# Editing a nanobody against a GNAT family acetyltransferase

The target was a GNAT family acetyltransferase from Actinomycetes, possibly a single domain of it, and the binder was a 113-residue nanobody. Residues are numbered sequentially along each chain, without an antibody numbering scheme. All structures and outcomes here were computed, and none was checked by experiment.

Target: MPTITRLSAADFRDSVKELADLLVGVVDDGFSLGFLEPFDQAAAVTWWEAREAAVADGGLVVWAAHGPDGIVGTVSLALEAKPNGRHRAEIVKLMVHRDARGQGLGRELLATAEHRARLRRRPGRPPRGRQLLLQATRLTK

Starting design: DVQLVESGGGLVQPGGSLRLSCAASESIFSNNIMAWYRQGPGEQRELVAVIFSRGTTNYADSVKGRFTISRDNAKNMVYLLMSNLRPEDTAVYYCNRKGKAPWGQGTQVTVSS

The starting design sat across a target helix and the strands and loop beside it. In CDR2, Phe52 lay against target Leu7, Asp11, Asp14 and His66, while Ser53 and Thr56 hydrogen-bonded to target Asp14 and Asp11, respectively. Lys98 in CDR3 formed a salt bridge with target Glu18, and framework residues Tyr37 and Leu47 met target Pro68.

## CDR1 and CDR2 along the acidic helix

The first variant changed Ile33 to Tyr and Arg54 to Gly. Ile33, in CDR1, had rested on target Asp14, and Arg54, in CDR2, had lain against target Ala10, near the like charge of target Arg13. With these edits, the binder was predicted to bind far more strongly, and it became the current lead.

Tyr33 hydrogen-bonded to target Glu18 and pressed against Glu18, His66 and Ile71, while Gly54 made no lasting contact. Tyr37 lost its hydrogen bond to the target Pro68 backbone, and Lys98 lost its salt bridge and its hydrogen bond to target His66. The ring's longer reach and relief of charge repulsion could both have helped, but their shares could not be separated.

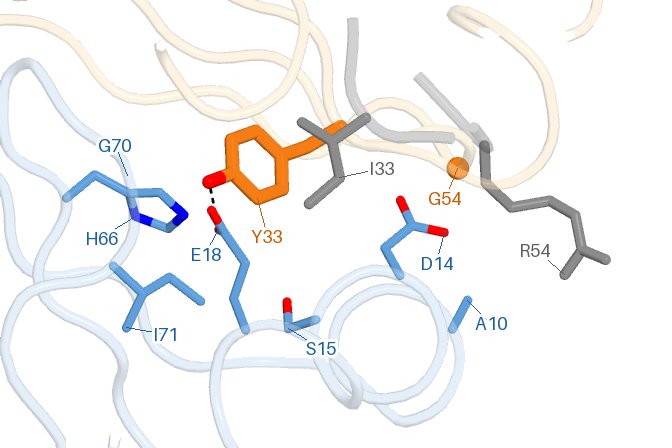
Ile33 to Tyr and Arg54 to Gly near target Ala10, Asp14, Glu18 and His66, with old side chains in gray, new ones in orange and target residues in blue. Dashes in these pictures mark polar contacts in a single prediction; the description keeps to bonds found in a majority of the models.

The next variant changed Tyr33 to Trp and Phe52 to Leu. Tyr33 held its new contacts, and Phe52 now spanned target Thr5, Leu7, Asp11, Asp14 and His66. The modelled bond with the target was far weaker than in the current lead. No reliable arrangement emerged, so there were no new contacts to read. Trp lacks tyrosine's hydroxyl and Leu lacks a broad, flat face, and either loss may have mattered.

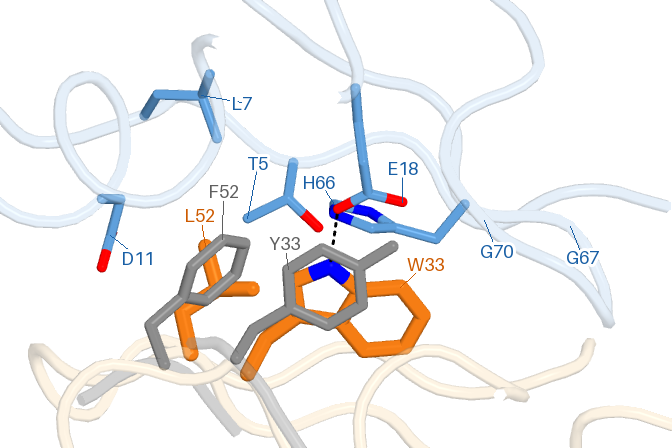
Tyr33 to Trp and Phe52 to Leu beside target Leu7, Asp11, Glu18 and His66.

Phe52 to Leu was then paired with Gly99 to Pro, at a CDR3 residue that had only grazed target Pro68 and Asp69. Predicted binding deteriorated sharply, and the binder's position was uncertain. Suspicion fell on the recurring Leu52, although proline could also have constrained CDR3.

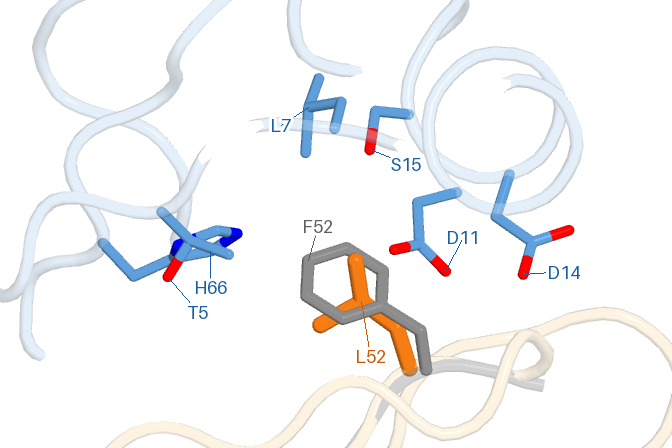
Phe52 to Leu among target Thr5, Leu7, Asp11, Asp14 and His66.

Another variant changed Thr56 to Val and Tyr59 to Phe, both in CDR2. Thr56 had leaned on and hydrogen-bonded to target Asp11, whereas Tyr59 had just brushed target Thr3. The computed result for binding was a large loss relative to the current lead, with no dependable placement. Each edit removed a hydroxyl, but only threonine's had a target partner, making it the likelier cause.

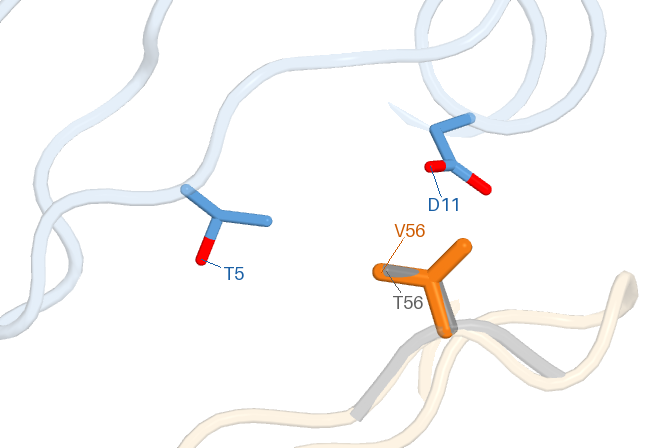
Thr56 to Val near target Thr5 and Asp11, overlaid on the lead's pose.

Tyr33 to Trp came next with Ser53 to Ile. Tyr33 had bridged target Glu18, His66 and Ile71, and Ser53 had bonded to target Asp14 through both backbone and side chain. After these edits, the predicted affinity was far lower, and the complex was poorly defined. Ile would put a branched hydrocarbon beside a carboxylate, though Trp33 may have contributed too.

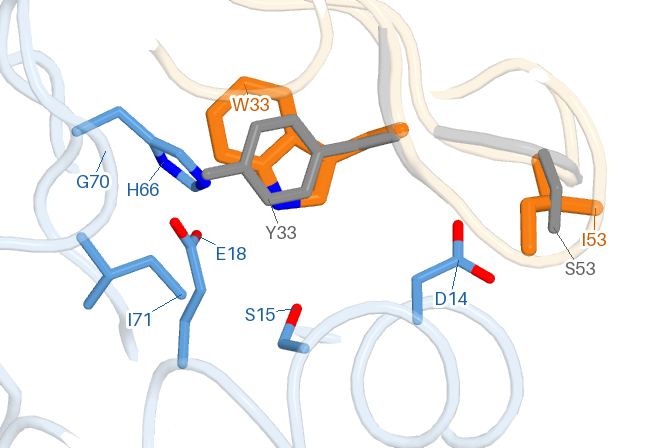
Tyr33 to Trp and Ser53 to Ile near target Asp14, Glu18 and His66, overlaid on the lead's pose.

Ser53 to Asn and Tyr59 to Trp altered the same partner of target Asp14 and the light contact with target Thr3. The prediction made this a much looser binder than the current lead, without a settled position. Asn can donate hydrogen bonds, but it may have been too long for the space serine occupied. The bulk of Trp59 was another possible cause.

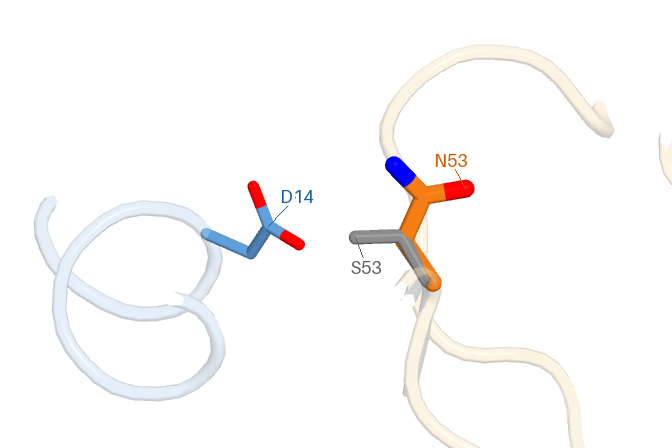
Ser53 to Asn beside target Asp14.

Phe52 to Asp and Tyr59 to Lys replaced the ring lying between target Leu7 and His66 and the one near target Thr3. So edited, the binder was expected to bind far less strongly, and it could not be placed with confidence. Asp52 would both give up the ring's surface and bring negative charge near target Asp11 and Asp14, a plausible explanation, though Lys59 was not tested alone.

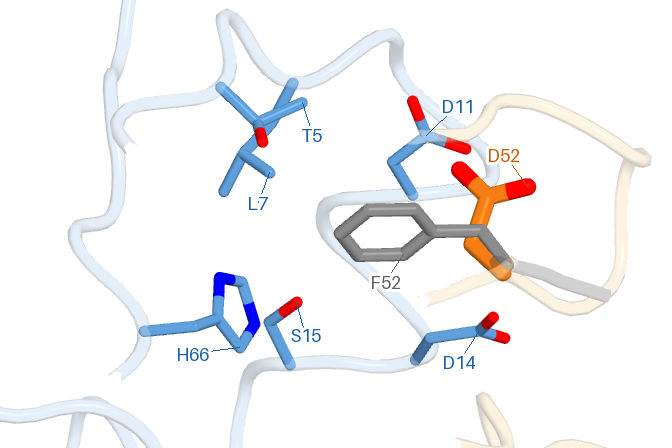
Phe52 to Asp near target Leu7, Asp11, Asp14 and His66, overlaid on the lead's pose.

## CDR1 and its neighbors around target Asp14 and Glu18

The following variant changed Asn31 to Gly and Lys98 to Leu. Asn31, in CDR1, had skimmed target Asp14. Lys98 had lain against target Glu18 and shared a backbone hydrogen bond with target Gly70. The predicted bond was far weaker than in the current lead, and the binding mode was unresolved. Leu may have suited the acidic surroundings poorly, or Gly may have loosened CDR1.

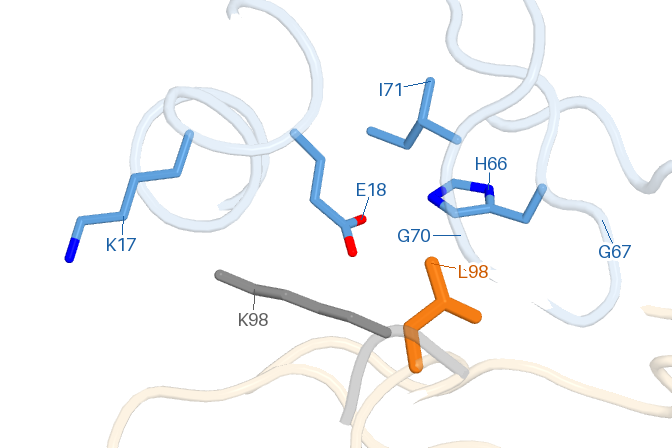
Lys98 to Leu near target Lys17, Glu18, His66 and Gly70.

Asn31 to Arg and Ser53 to Asn changed a marginal and a close neighbor of target Asp14. Modelled binding fell steeply, leaving no trustworthy contacts. Arg might seem suited to an acidic helix, but it did not rescue a design carrying Asn53. This added to the suspicion that position 53 needed serine's small size.

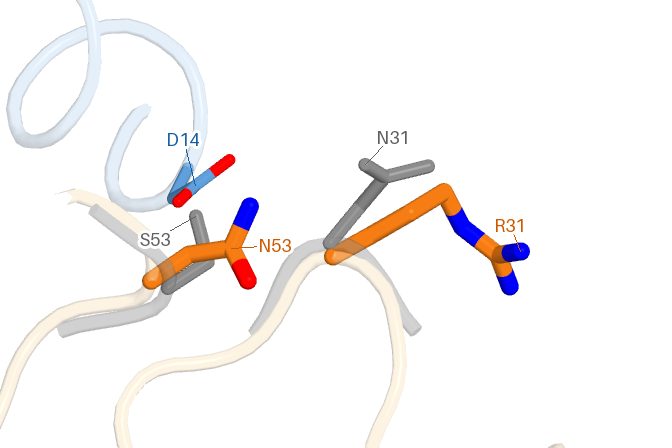
Asn31 to Arg and Ser53 to Asn beside target Asp14.

Asn32 to Lys was combined with Tyr33 to Ile, which restored the starting residue. Asn32 had scarcely reached target Asp14, while Tyr33 had engaged target Glu18, His66 and Ile71. For predicted binding, the result was a large loss, with no clear seat on the target. Ile probably could not replace the ring or its hydrogen bond, although Lys32 could have shared the blame.

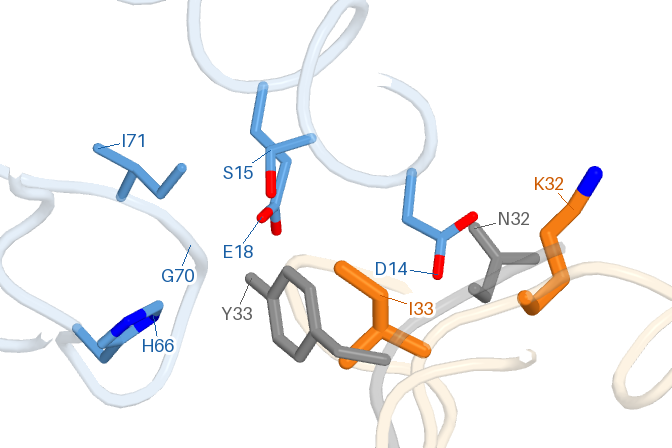
Asn32 to Lys and Tyr33 to Ile near target Asp14, Glu18, His66 and Ile71.

## CDR3 beside the target's Pro68 loop

In CDR3, one variant changed Lys98 to Asn and Gly99 to Tyr. Lys98 had met target Glu18 and Gly70, and Gly99 had sat at the fringe of target Pro68 and Asp69. After these edits, the computed affinity was higher, and the variant became the current lead.

Asn98 rested on target Gly70. Tyr99 lay along target Lys17, Glu18 and Asp21 and hydrogen-bonded to Asp21. That added surface may have helped, but neither edit was isolated. A positive charge at position 98 was evidently not essential.

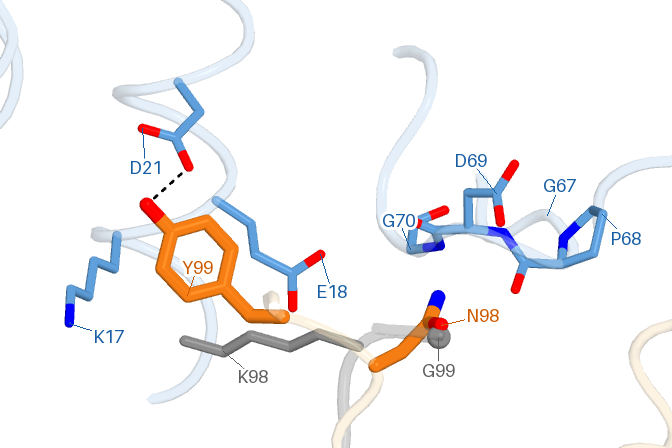
Lys98 to Asn and Gly99 to Tyr near target Lys17, Glu18, Asp21 and Gly70, with the earlier binder overlaid.

The next variant changed Arg97 to Trp and Tyr99 to Gly. Arg97 had only fleeting contact with target Glu18, while Tyr99 held the helix from target Lys17 to Asp21. These edits likely made a tighter binder, according to the prediction, and the variant replaced the current lead.

Trp97 hardly reached target Glu18, and Gly99 merely grazed the target loop from Pro68 to Gly70. Elsewhere, framework Arg45 and CDR3 Lys100 gained hydrogen bonds to the backbones of target Pro68 and Asp69, respectively. The edited residues' own contacts did not explain the gain, which may have come from CDR3 and the framework settling differently against that loop.

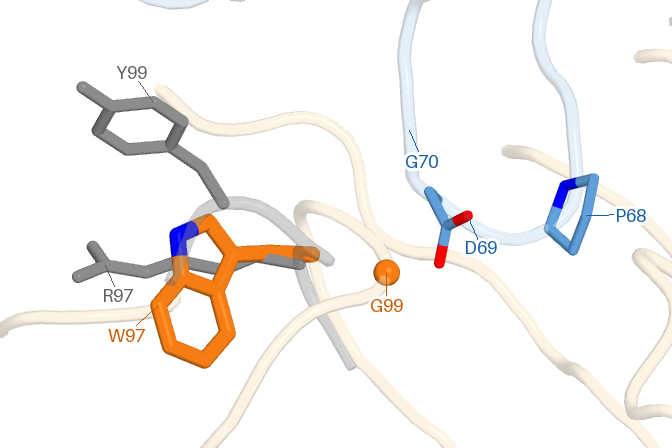
Arg97 to Trp and Tyr99 to Gly near target Pro68, Asp69 and Gly70, with the earlier binder overlaid.

## The CDR loops from target Thr3 to Gly70

Back in CDR2, Thr56 to Ile and Tyr59 to Trp changed the hydrogen-bond partner of target Asp11 and a residue that had earlier brushed target Thr3. With these edits, the binder was predicted to bind far less strongly, and its placement became unreliable. Like Val, Ile kept threonine's branching without its hydroxyl, again pointing to the Asp11 bond. However, Trp59 had also appeared in an earlier loss.

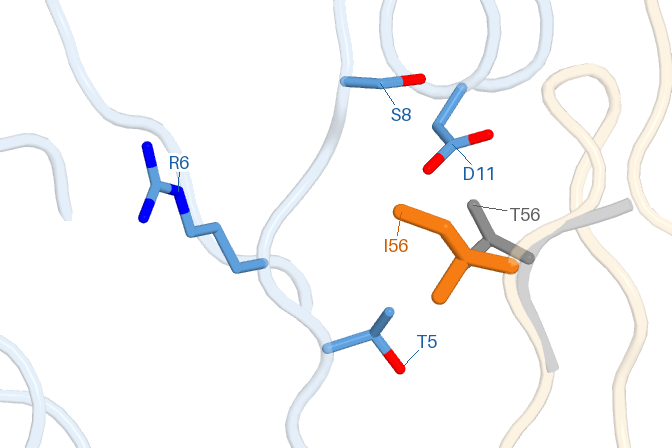
Thr56 to Ile near target Thr5, Arg6, Ser8 and Asp11, overlaid on the lead's pose.

Asn98 to Ser and Gly99 to Ser altered CDR3 residues lying loosely by the target's Asp69 and Gly70, with Asn98 also near target Glu18. The modelled bond was about as strong as in the current lead, which was kept.

Ser98 hydrogen-bonded to the target Asp14 backbone, and Ser99 had no persistent contact. Tyr33 traded a backbone hydrogen bond to target Asp14 for contact with that residue and a hydrogen bond to target His66. Leu47 reached target Thr3, while Phe52 lost His66. These shifts apparently balanced out.

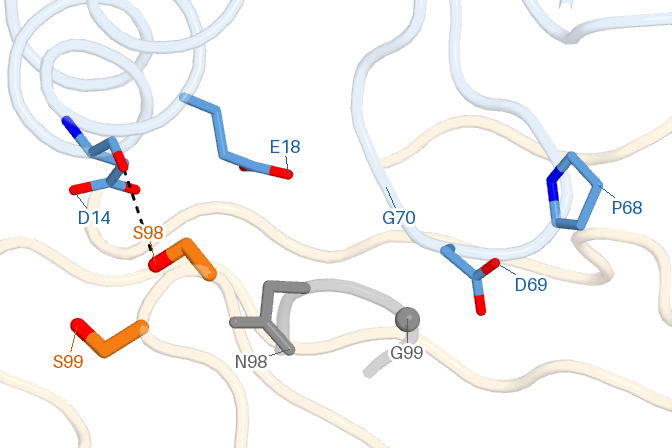
Asn98 to Ser and Gly99 to Ser near target Asp14, Glu18, Asp69 and Gly70.

In CDR1, Asn31 to Ser was paired with Tyr33 to Asn. Asn31 had skimmed target Arg13 and Asp14. Tyr33 had hydrogen-bonded to target Asp14 and Glu18 and lain against Glu18, His66 and Ile71. Predicted binding deteriorated versus the current lead.

Ser31 still grazed target Asp14. Asn33 kept a hydrogen bond to target Glu18 but lost the backbone bond to Asp14 and the ring's close contacts. This suggested that a polar group supplied only part of what tyrosine offered.

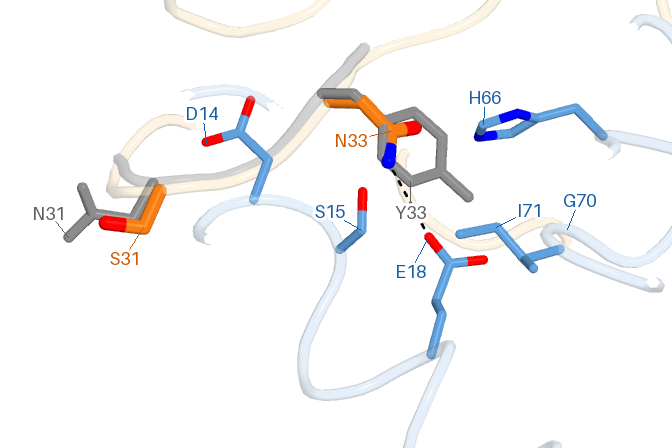
Asn31 to Ser and Tyr33 to Asn near target Asp14, Glu18, His66 and Ile71.

## The overall design and its interface

The best design came from the Arg97 to Trp and Tyr99 to Gly variant. It differed from the start by Ile33 to Tyr, Arg54 to Gly, Arg97 to Trp and Lys98 to Asn. It was predicted to bind far more strongly than the start, with a confidently modelled interface.

Final design: DVQLVESGGGLVQPGGSLRLSCAASESIFSNNYMAWYRQGPGEQRELVAVIFSGGTTNYADSVKGRFTISRDNAKNMVYLLMSNLRPEDTAVYYCNWNGKAPWGQGTQVTVSS

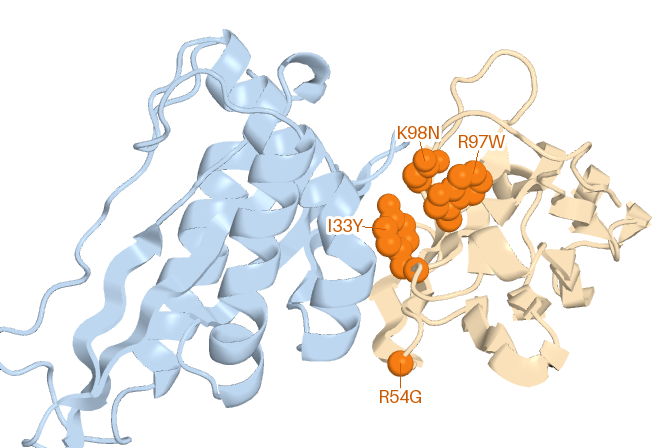
The whole final complex, with the target in pale blue, the binder in pale orange and side chains that differ from the start as orange spheres.

Since edits always came in pairs, preferences at single positions remained inferences. The predictions favored Tyr at binder position 33, offering a hydrogen bond to target Glu18 and a ring against His66 and Ile71. They favored Phe at 52, across target Thr5, Leu7, Asp11, Asp14 and His66, and small hydroxyl side chains at 53 and 56, facing target Asp14 and Asp11.

Around that core, binder Asn58 hydrogen-bonded to target Ile4 and Thr5, Tyr37 rested on target Pro68, and Leu47 on target His66. Arg45 and Lys100 bonded to the target loop's backbone, with Arg45 also forming a salt bridge to target Asp69. These positions were never edited. Binder positions 98 and 99 were more permissive, accepting Asn and Gly or a pair of serines about equally.

The predictions argued against Trp, Ile or Asn at binder position 33, Leu or Asp at 52, larger side chains at 53 and hydrophobic ones at 56. More tentatively, they favored keeping positive charge at 54 away from target Arg13.